Side-chain replacements in a minibinder against a DUF3168 domain-containing protein

The target was a DUF3168 domain-containing protein from Shouchella.

Target sequence: MTTKLAVRAVNKAIIQALKTNDEVKALVDDRVYSRVPEGTPFPYIRVGEANVLPYDTKTSFGEQVAFVVHAWSIKPTNTEVFAMLNAVHRALTSITAIPDFSLRSVGRTNYEVFDDIDGKSVHGVYRIQYIVNNKE

Starting binder sequence: SRLRRRVRRAIRAFWADFARENPNAGPNAYFDAFDAFAERFAEEQRERTGLSVRQLRALVRALQ

Co-folded model of the target and the binder:
């Protein structure tokens, strides 16, 4: 059996889930990025960089992969960002399989909404982890 | 900006320390520790930047 690092596969699954979810598409079209292009119109979603910790079982190499998903809106209320976070939550908690890996669990999630530092945009943060192992 | 760069540097240093000091921790422990770090950073930077704790915490989280 080949031991593989899971972070890229998890990242791809997250991006795919967000880009194909009808609720997410209704809010941001295809504006889901790892690196946000300059000049991207609101609203949009950024998938932050992963933080990875070991999670081996007795018989397989595994990882705890934590991601932060960012939602950005220019609307004067929190309504759009909350809708985006709900859509993100449903898209990401519906992931049941990661190609080439065994998905052991989806960890605790949390979120928060606040104004950006300049007070002009609204920012939502959604945090999720996946525990994945190499296939035995 | 200078502040964004300082925040990114602080986040990288926080992660390096956390990973070294907590090799068996899970992501839940990471998220909780990050929130505590964001609060400490915001309190430490308030006087230097003239920004509120709330604004600084928001910036740290934006760059997570």
């Amino acid at each position: 059996m080949t031991t593989k690092l899971a972070v890229r596969a998890v990242n791809k699954a997250i991006i795919q889930a967000l880009k194909t979810n009808d609720e997410v598409k209704a809010l941001v079209d295809d504006r889901v990025y790892s690196r946000v292009p300059e000049g991207t119109p609101f609203p949009y979603i950024r998938v932050g960089e992963a933080n990875v910790l070991p999670y081996d079982t007795k018989t397989s190499f595994g990882e705890q992969v934590a991601f932060v998903v960012h939602a950005w809106s220019i609307k004067p209320t929190n309504t759009e960002v909350f809708a985006m976070l709900n859509a993100v939550h449903r898209a990401l908690t519906s992931i049941t399989a990661i190609p080439d890996f065994s998905l052991r669990s989806v960890g605790r999630t949390n979120y928060e909404v606040f104004d950006d530092i300049d007070g002009k945009s609204v920012h939502g943060v959604y945090r999720i982890q996946y525990i994945v192992n190499n296939k035995e | 900006s200078r502040l964004r760069r300082r925040v990114r540097r602080a986040i990288r240093a926080f992660w390096a320390d956390f990973a070294r000091e907590n090799p068996n921790a899970g992501p839940n422990a990471y998220f909780d520790a990050f929130d505590a770090f964001a609060e400490r950073f915001a309190e430490e930077q308030r006087e230097r930047t003239g920004l509120s704790v709330r604004q600084l915490r928001a910036l740290v989280r934006a760059l997570q």

All structures and outcomes described here came from prediction, not from measurement.

1. Tyr30→Ala greatly reduced predicted binding relative to the starting design, which remained the template, meaning the best design so far. Tyr30, in the binder's second helix, had both packed against the target's Asn51 and hydrogen-bonded to it. A methyl group offers neither a broad ring nor a hydroxyl, which probably explains why the variant could not be placed reliably on the target.

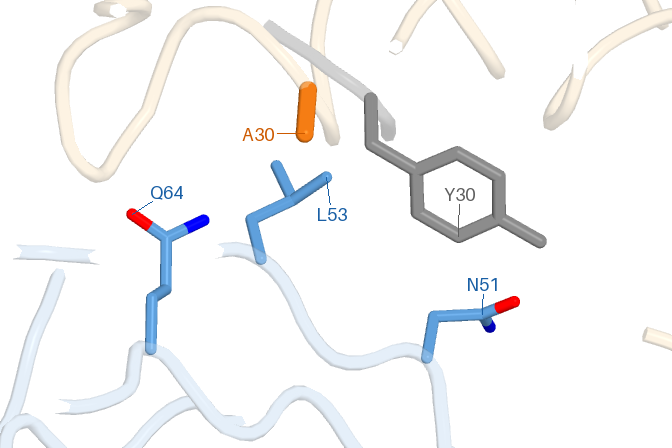
Tyr30→Ala beside target Asn51, Leu53 and Gln64, with the old side chain in gray, the new one in orange and the target's residues in blue. Here and below, any dashes link polar atoms that lie close in one sampled model; the text goes by what most predictions agree on, which may be fewer bonds.

2. Trp15→His left predicted binding essentially unchanged, and the template was kept. In the first helix, tryptophan had rested against target Asn51 and Leu53, whereas the smaller histidine only grazed Asn51. Binder Tyr30 also lost its hydrogen bond to that residue, suggesting that this bond alone did not account for the tyrosine's value.

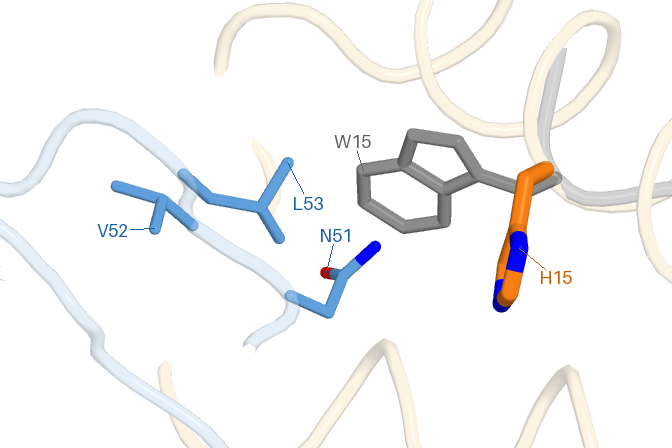
Trp15→His with target Asn51, Val52 and Leu53.

3. Gln55→Thr was disfavored by the calculation. From the third helix, the glutamine had lain against target Ile117 and hydrogen-bonded to its backbone. The variant had no dependable binding geometry, but a short, branched threonine would be expected to have difficulty reaching the same backbone group.

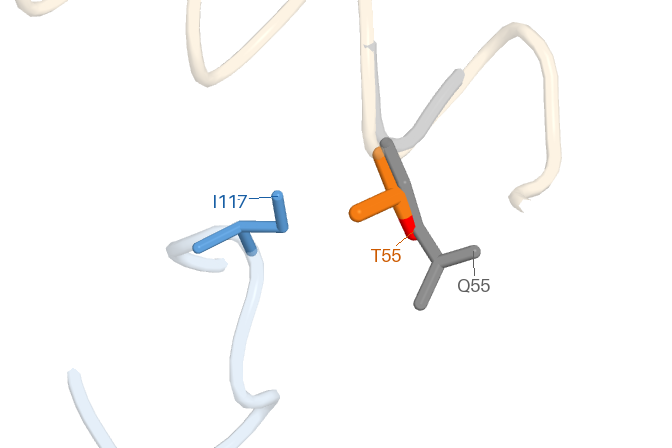
Gln55→Thr near target Ile117, with the variant superimposed on the template's pose.

4. With Trp15→Leu + Phe31→Met, predicted binding was about the same, and neither replacement was retained. Binder Leu15 kept contact with target Asn51 but not Leu53. In the second helix, Phe31 had lain against target Ala66 and Arg127, while methionine met Arg108, Asn110 and Arg127. The binder shifted, so that its Pro27 and Asn28 gained contacts along the target loop from Val106 to Arg108, its Tyr30 left target Asn51, and its Gln55 lost the hydrogen bond to target Ile117. Gains and losses may have roughly cancelled.

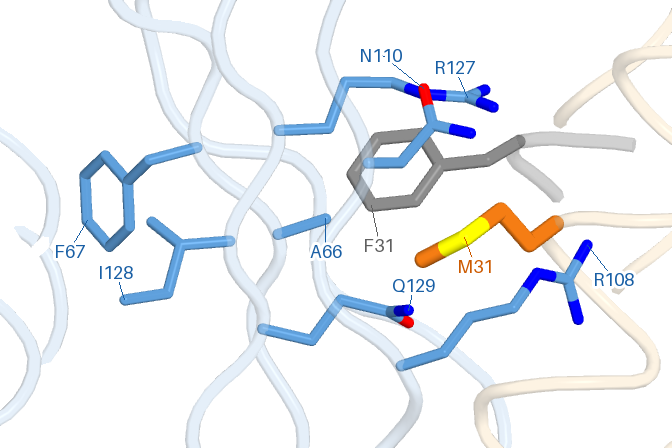
Phe31→Met among target Ala66, Phe67, Arg108, Asn110, Arg127, Ile128 and Gln129.

5. Phe31→Leu sharply reduced predicted binding. The calculation found no trustworthy placement for this variant. Leucine is hydrophobic but branched, and perhaps could not fill the space that the flat ring had occupied against target Ala66 and Arg127. The longer, more flexible methionine may have adapted better, although it was tested only alongside another replacement.

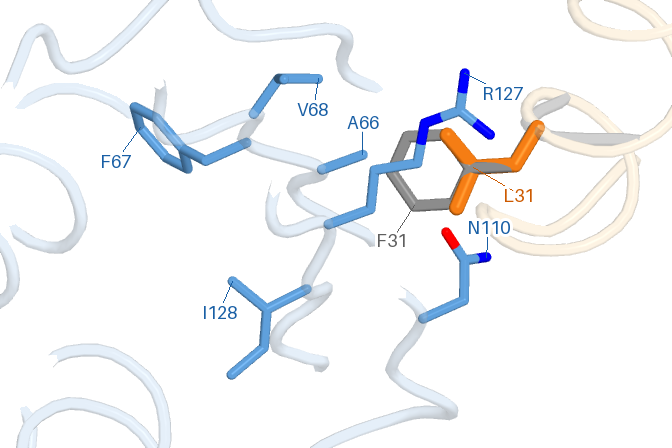
Phe31→Leu superimposed on the template's pose, with target Ala66, Phe67, Val68, Asn110, Arg127 and Ile128.

6. The calculation strongly disfavored Ala62→Asp + Gln64→Leu. Binder Ala62, late in the third helix, had sat against target Trp72. The binder's terminal Gln64 had touched target Val68 and formed hydrogen bonds to His70 through its backbone and to Arg127 through its side chain. The variant's position was uncertain. A charge introduced beside an aromatic ring and the loss of a hydrogen-bonding amide were both plausible costs, which this trial could not separate.

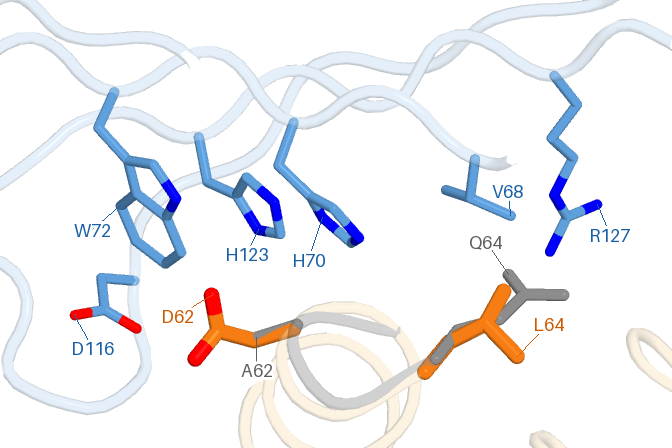
Ala62→Asp + Gln64→Leu overlaid on the template's pose, with target Val68, His70, Trp72, Asp116, His123 and Arg127.

7. Gly26→Pro improved predicted binding, and this variant became the template. In the loop before the second helix, glycine had only brushed target Leu53 and Gln64, and proline merely brushed the latter. The gains lay next door: binder Pro27 met target Val106, while binder Asn28 settled against target Gly107 and hydrogen-bonded to the backbone of Arg108. Proline restricts backbone motion, so it may have held the loop in a shape that suited the target.

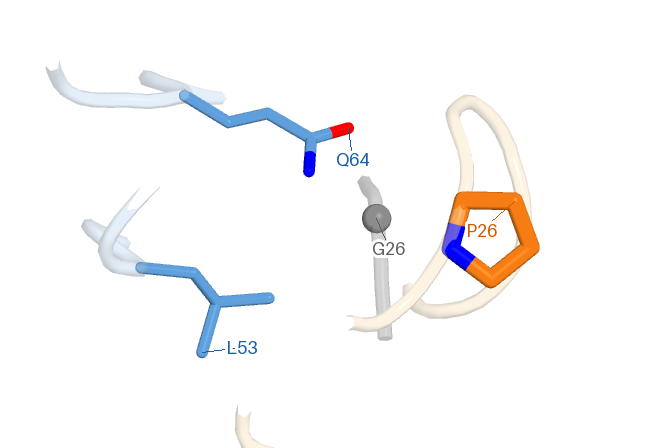
Gly26→Pro beside target Leu53 and Gln64.

8. Predicted binding was much reduced by Asn28→Gln. In the same binder loop, asparagine had contacted target Gly107 and Arg108, bonded to the Arg108 backbone, and used its own backbone to bond to Gln129. Glutamine kept only the packing against Arg108. Binder Pro27 and Phe31 changed partners, and binder Asp32 lost its salt bridge to target Arg108. One extra methylene apparently put the amide out of register in a closely fitted site.

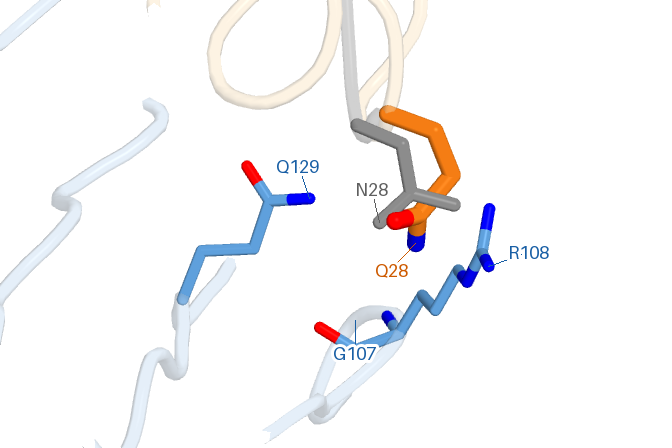
Asn28→Gln with target Gly107, Arg108 and Gln129.

9. Arg61→Leu was favored by the calculation and joined Pro26 in the template. This third-helix arginine had formed a salt bridge with target Glu112 and leaned on Phe114, but it also lay close to the positive charge of target Arg127. Leucine preserved the contact with Phe114, and binder Arg57 took over the pairing with Glu112. The likely benefit was relief of charge repulsion without the net loss of a salt bridge.

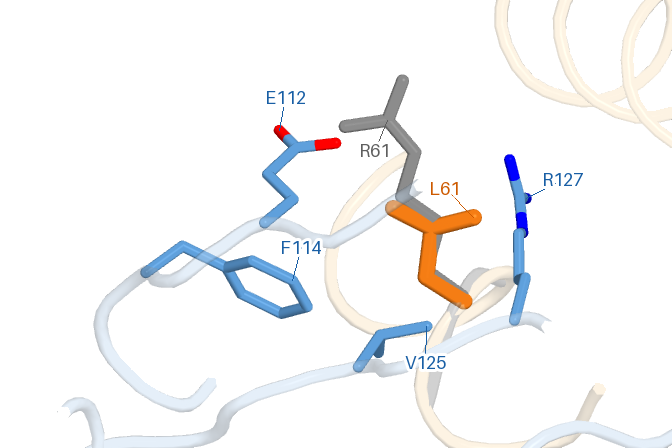
Arg61→Leu among target Glu112, Phe114, Val125 and Arg127.

10. Leu51→Asp reduced predicted binding. The leucine, in the loop before the third helix, had made only glancing contact with target Ile117, and aspartate found no stable partner. Binder Leu59 also lost its contact with that isoleucine. A carboxylate seemed poorly suited to the edge of this small hydrophobic cluster.

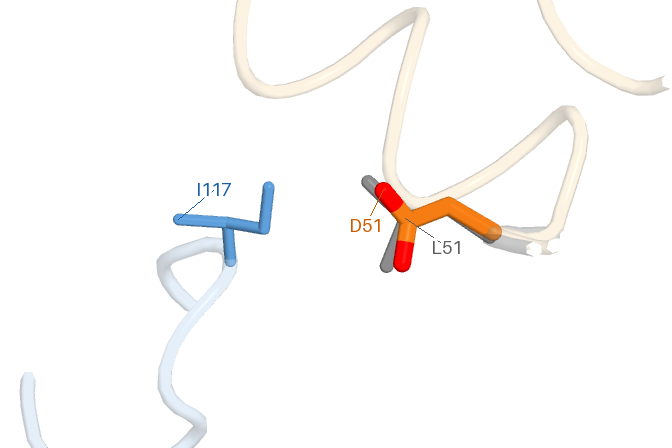
Leu51→Asp near target Ile117.

11. The calculation disfavored Gln55→Phe. The ring lay against target Ile117 but could not reproduce the glutamine's hydrogen bond to its backbone. Farther along the third helix, binder Ala62 lost contact with target Trp72. Added nonpolar surface apparently did not make up for these losses.

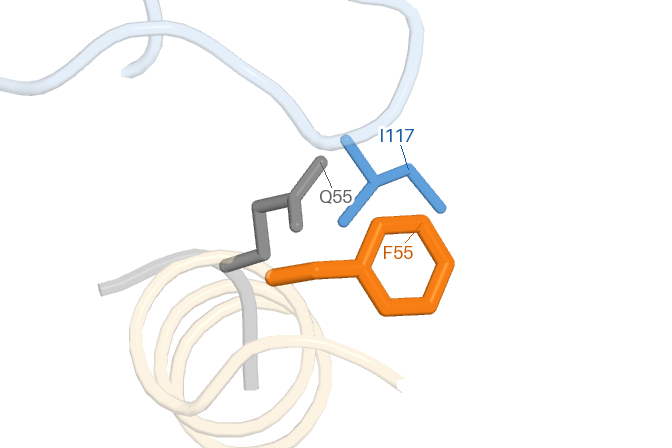
Gln55→Phe beside target Ile117.

12. Asn28→Asp + Leu51→Tyr improved predicted binding, and both loop replacements entered the template. Aspartate, nearly identical to asparagine in shape, kept the earlier contacts while adding a salt bridge to target Arg108 and a side-chain hydrogen bond to Gln129. Tyrosine packed against target Ile117, which leucine had scarcely reached. Either the charge pairing or the larger contact surface could have helped, and neither replacement was tested alone.

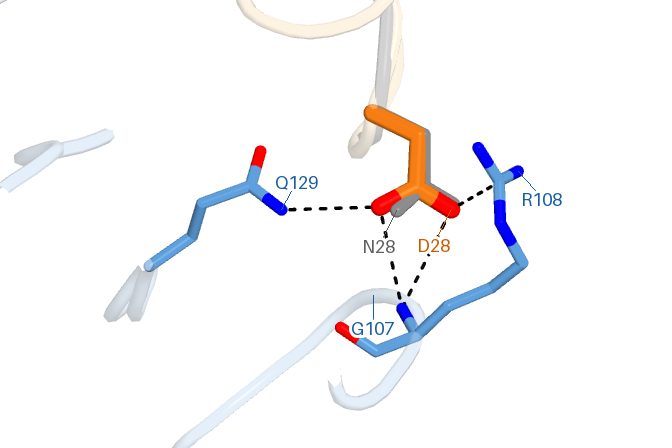
Asn28→Asp with target Gly107, Arg108 and Gln129.

13. With Gln55→Met, predicted binding was reduced. Methionine maintained the packing against target Ile117 but lacked the hydrogen bond to its backbone, and the distant binder Asp28 lost its side-chain bond to target Gln129. Because methionine has about the reach of glutamine, this result, together with those for threonine and phenylalanine, pointed to a need for both length and a hydrogen-bonding tip.

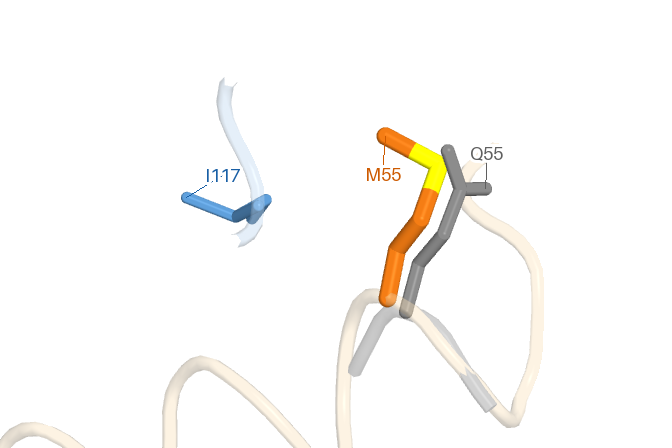
Gln55→Met next to target Ile117.

14. Ala62→Asp, this time alone, was disfavored. Like alanine, aspartate touched target Trp72 and bonded through its backbone to Arg46, and it also reached His123. However, its charge lay near that of target Asp116, and binder Gln64 lost its backbone hydrogen bond to target His70. Repulsion and a disturbed chain end probably outweighed the extra contact.

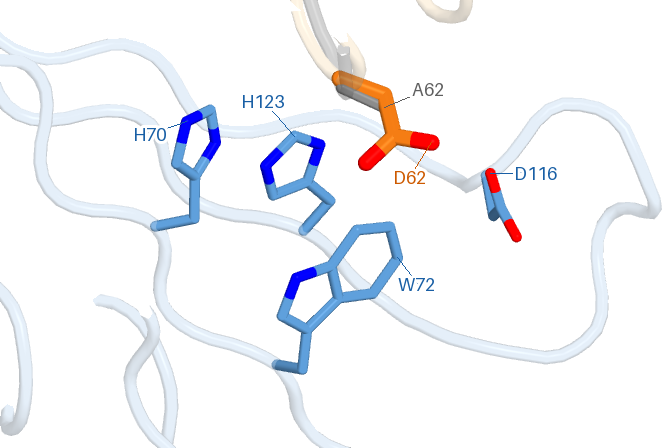
Ala62→Asp among target His70, Trp72, Asp116 and His123.

15. Asp28→Glu caused a large reduction in predicted binding. The aspartate's network with target Gly107, Arg108 and Gln129 gave way to a hydrogen bond from the glutamate's backbone to Arg108. The contacts of binder Trp15, Pro27 and Tyr30 changed as well. As with glutamine in trial 8, the longer side chain appeared not to fit, even though its functional group was conserved.

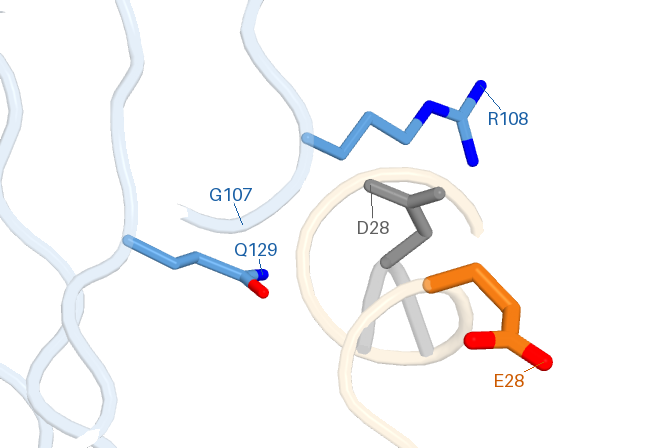
Asp28→Glu with target Gly107, Arg108 and Gln129.

16. Ala25→Glu + Asp32→Leu was heavily disfavored by the calculation. At loop position 25, glutamate kept the backbone hydrogen bond that alanine had made to target Gln64. In the second helix, Asp32 had formed a salt bridge with target Arg108, whereas leucine made no lasting contact. Binder Pro27 and Asp28 also lost contacts along the target loop from Val106 to Arg108. The missing salt bridge was a plausible cause, but a contribution from Glu25 could not be excluded.

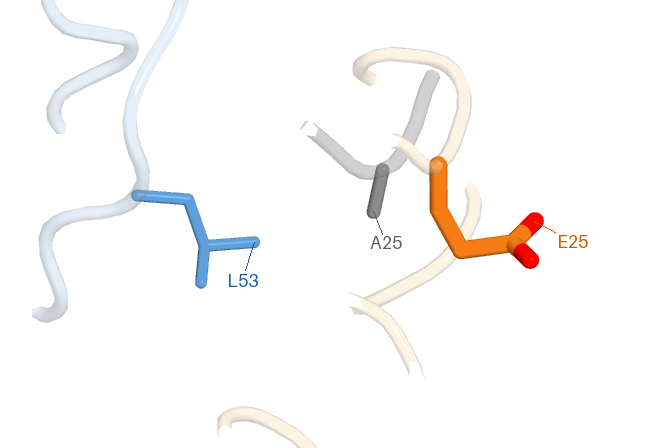
Ala25→Glu near target Leu53.

The best design overall was the template from trial 12, which carried Gly26→Pro + Asn28→Asp + Leu51→Tyr + Arg61→Leu. Its predicted binding was greatly improved over that of the starting design, and its interface was modelled with confidence.

Final binder sequence: SRLRRRVRRAIRAFWADFARENPNAPPDAYFDAFDAFAERFAEEQRERTGYSVRQLRALVLALQ

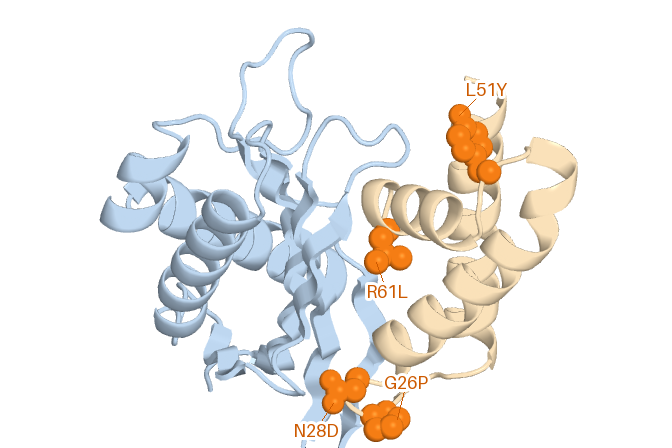
The whole final complex, with the target in pale blue, the binder in pale orange and the side chains that differ from the start as orange spheres.

The predictions favored a binder whose first loop fitted closely against target Val106, Gly107, Arg108 and Gln129. This meant proline at binder position 26 and a short polar side chain at 28, with aspartate in the best design. In the second helix, the preferred design placed Tyr30 against target Asn51 and Phe31 over target Ala66, Val68 and Arg127, while its Asp32 and Asp35 paired with target Arg108 and Arg127, respectively. Binder position 15 was comparatively tolerant.

Along the third helix, the calculation favored glutamine at 55 to reach the backbone of target Ile117, with binder Tyr51 and Leu59 packed against the same residue. It preferred leucine to arginine at 61, against target Phe114, leaving binder Arg57 to pair with target Glu112. Against target Trp72, it preferred alanine to aspartate at 62.

The changes to avoid, according to these predictions, were lengthening the side chain at binder position 28, trading the rings at 30 and 31 for alanine and leucine, and removing the amide at 55. Also disfavored were negative charge at 51 or 62, positive charge at 61 and, less certainly, loss of the polar side chains at 32 and 64.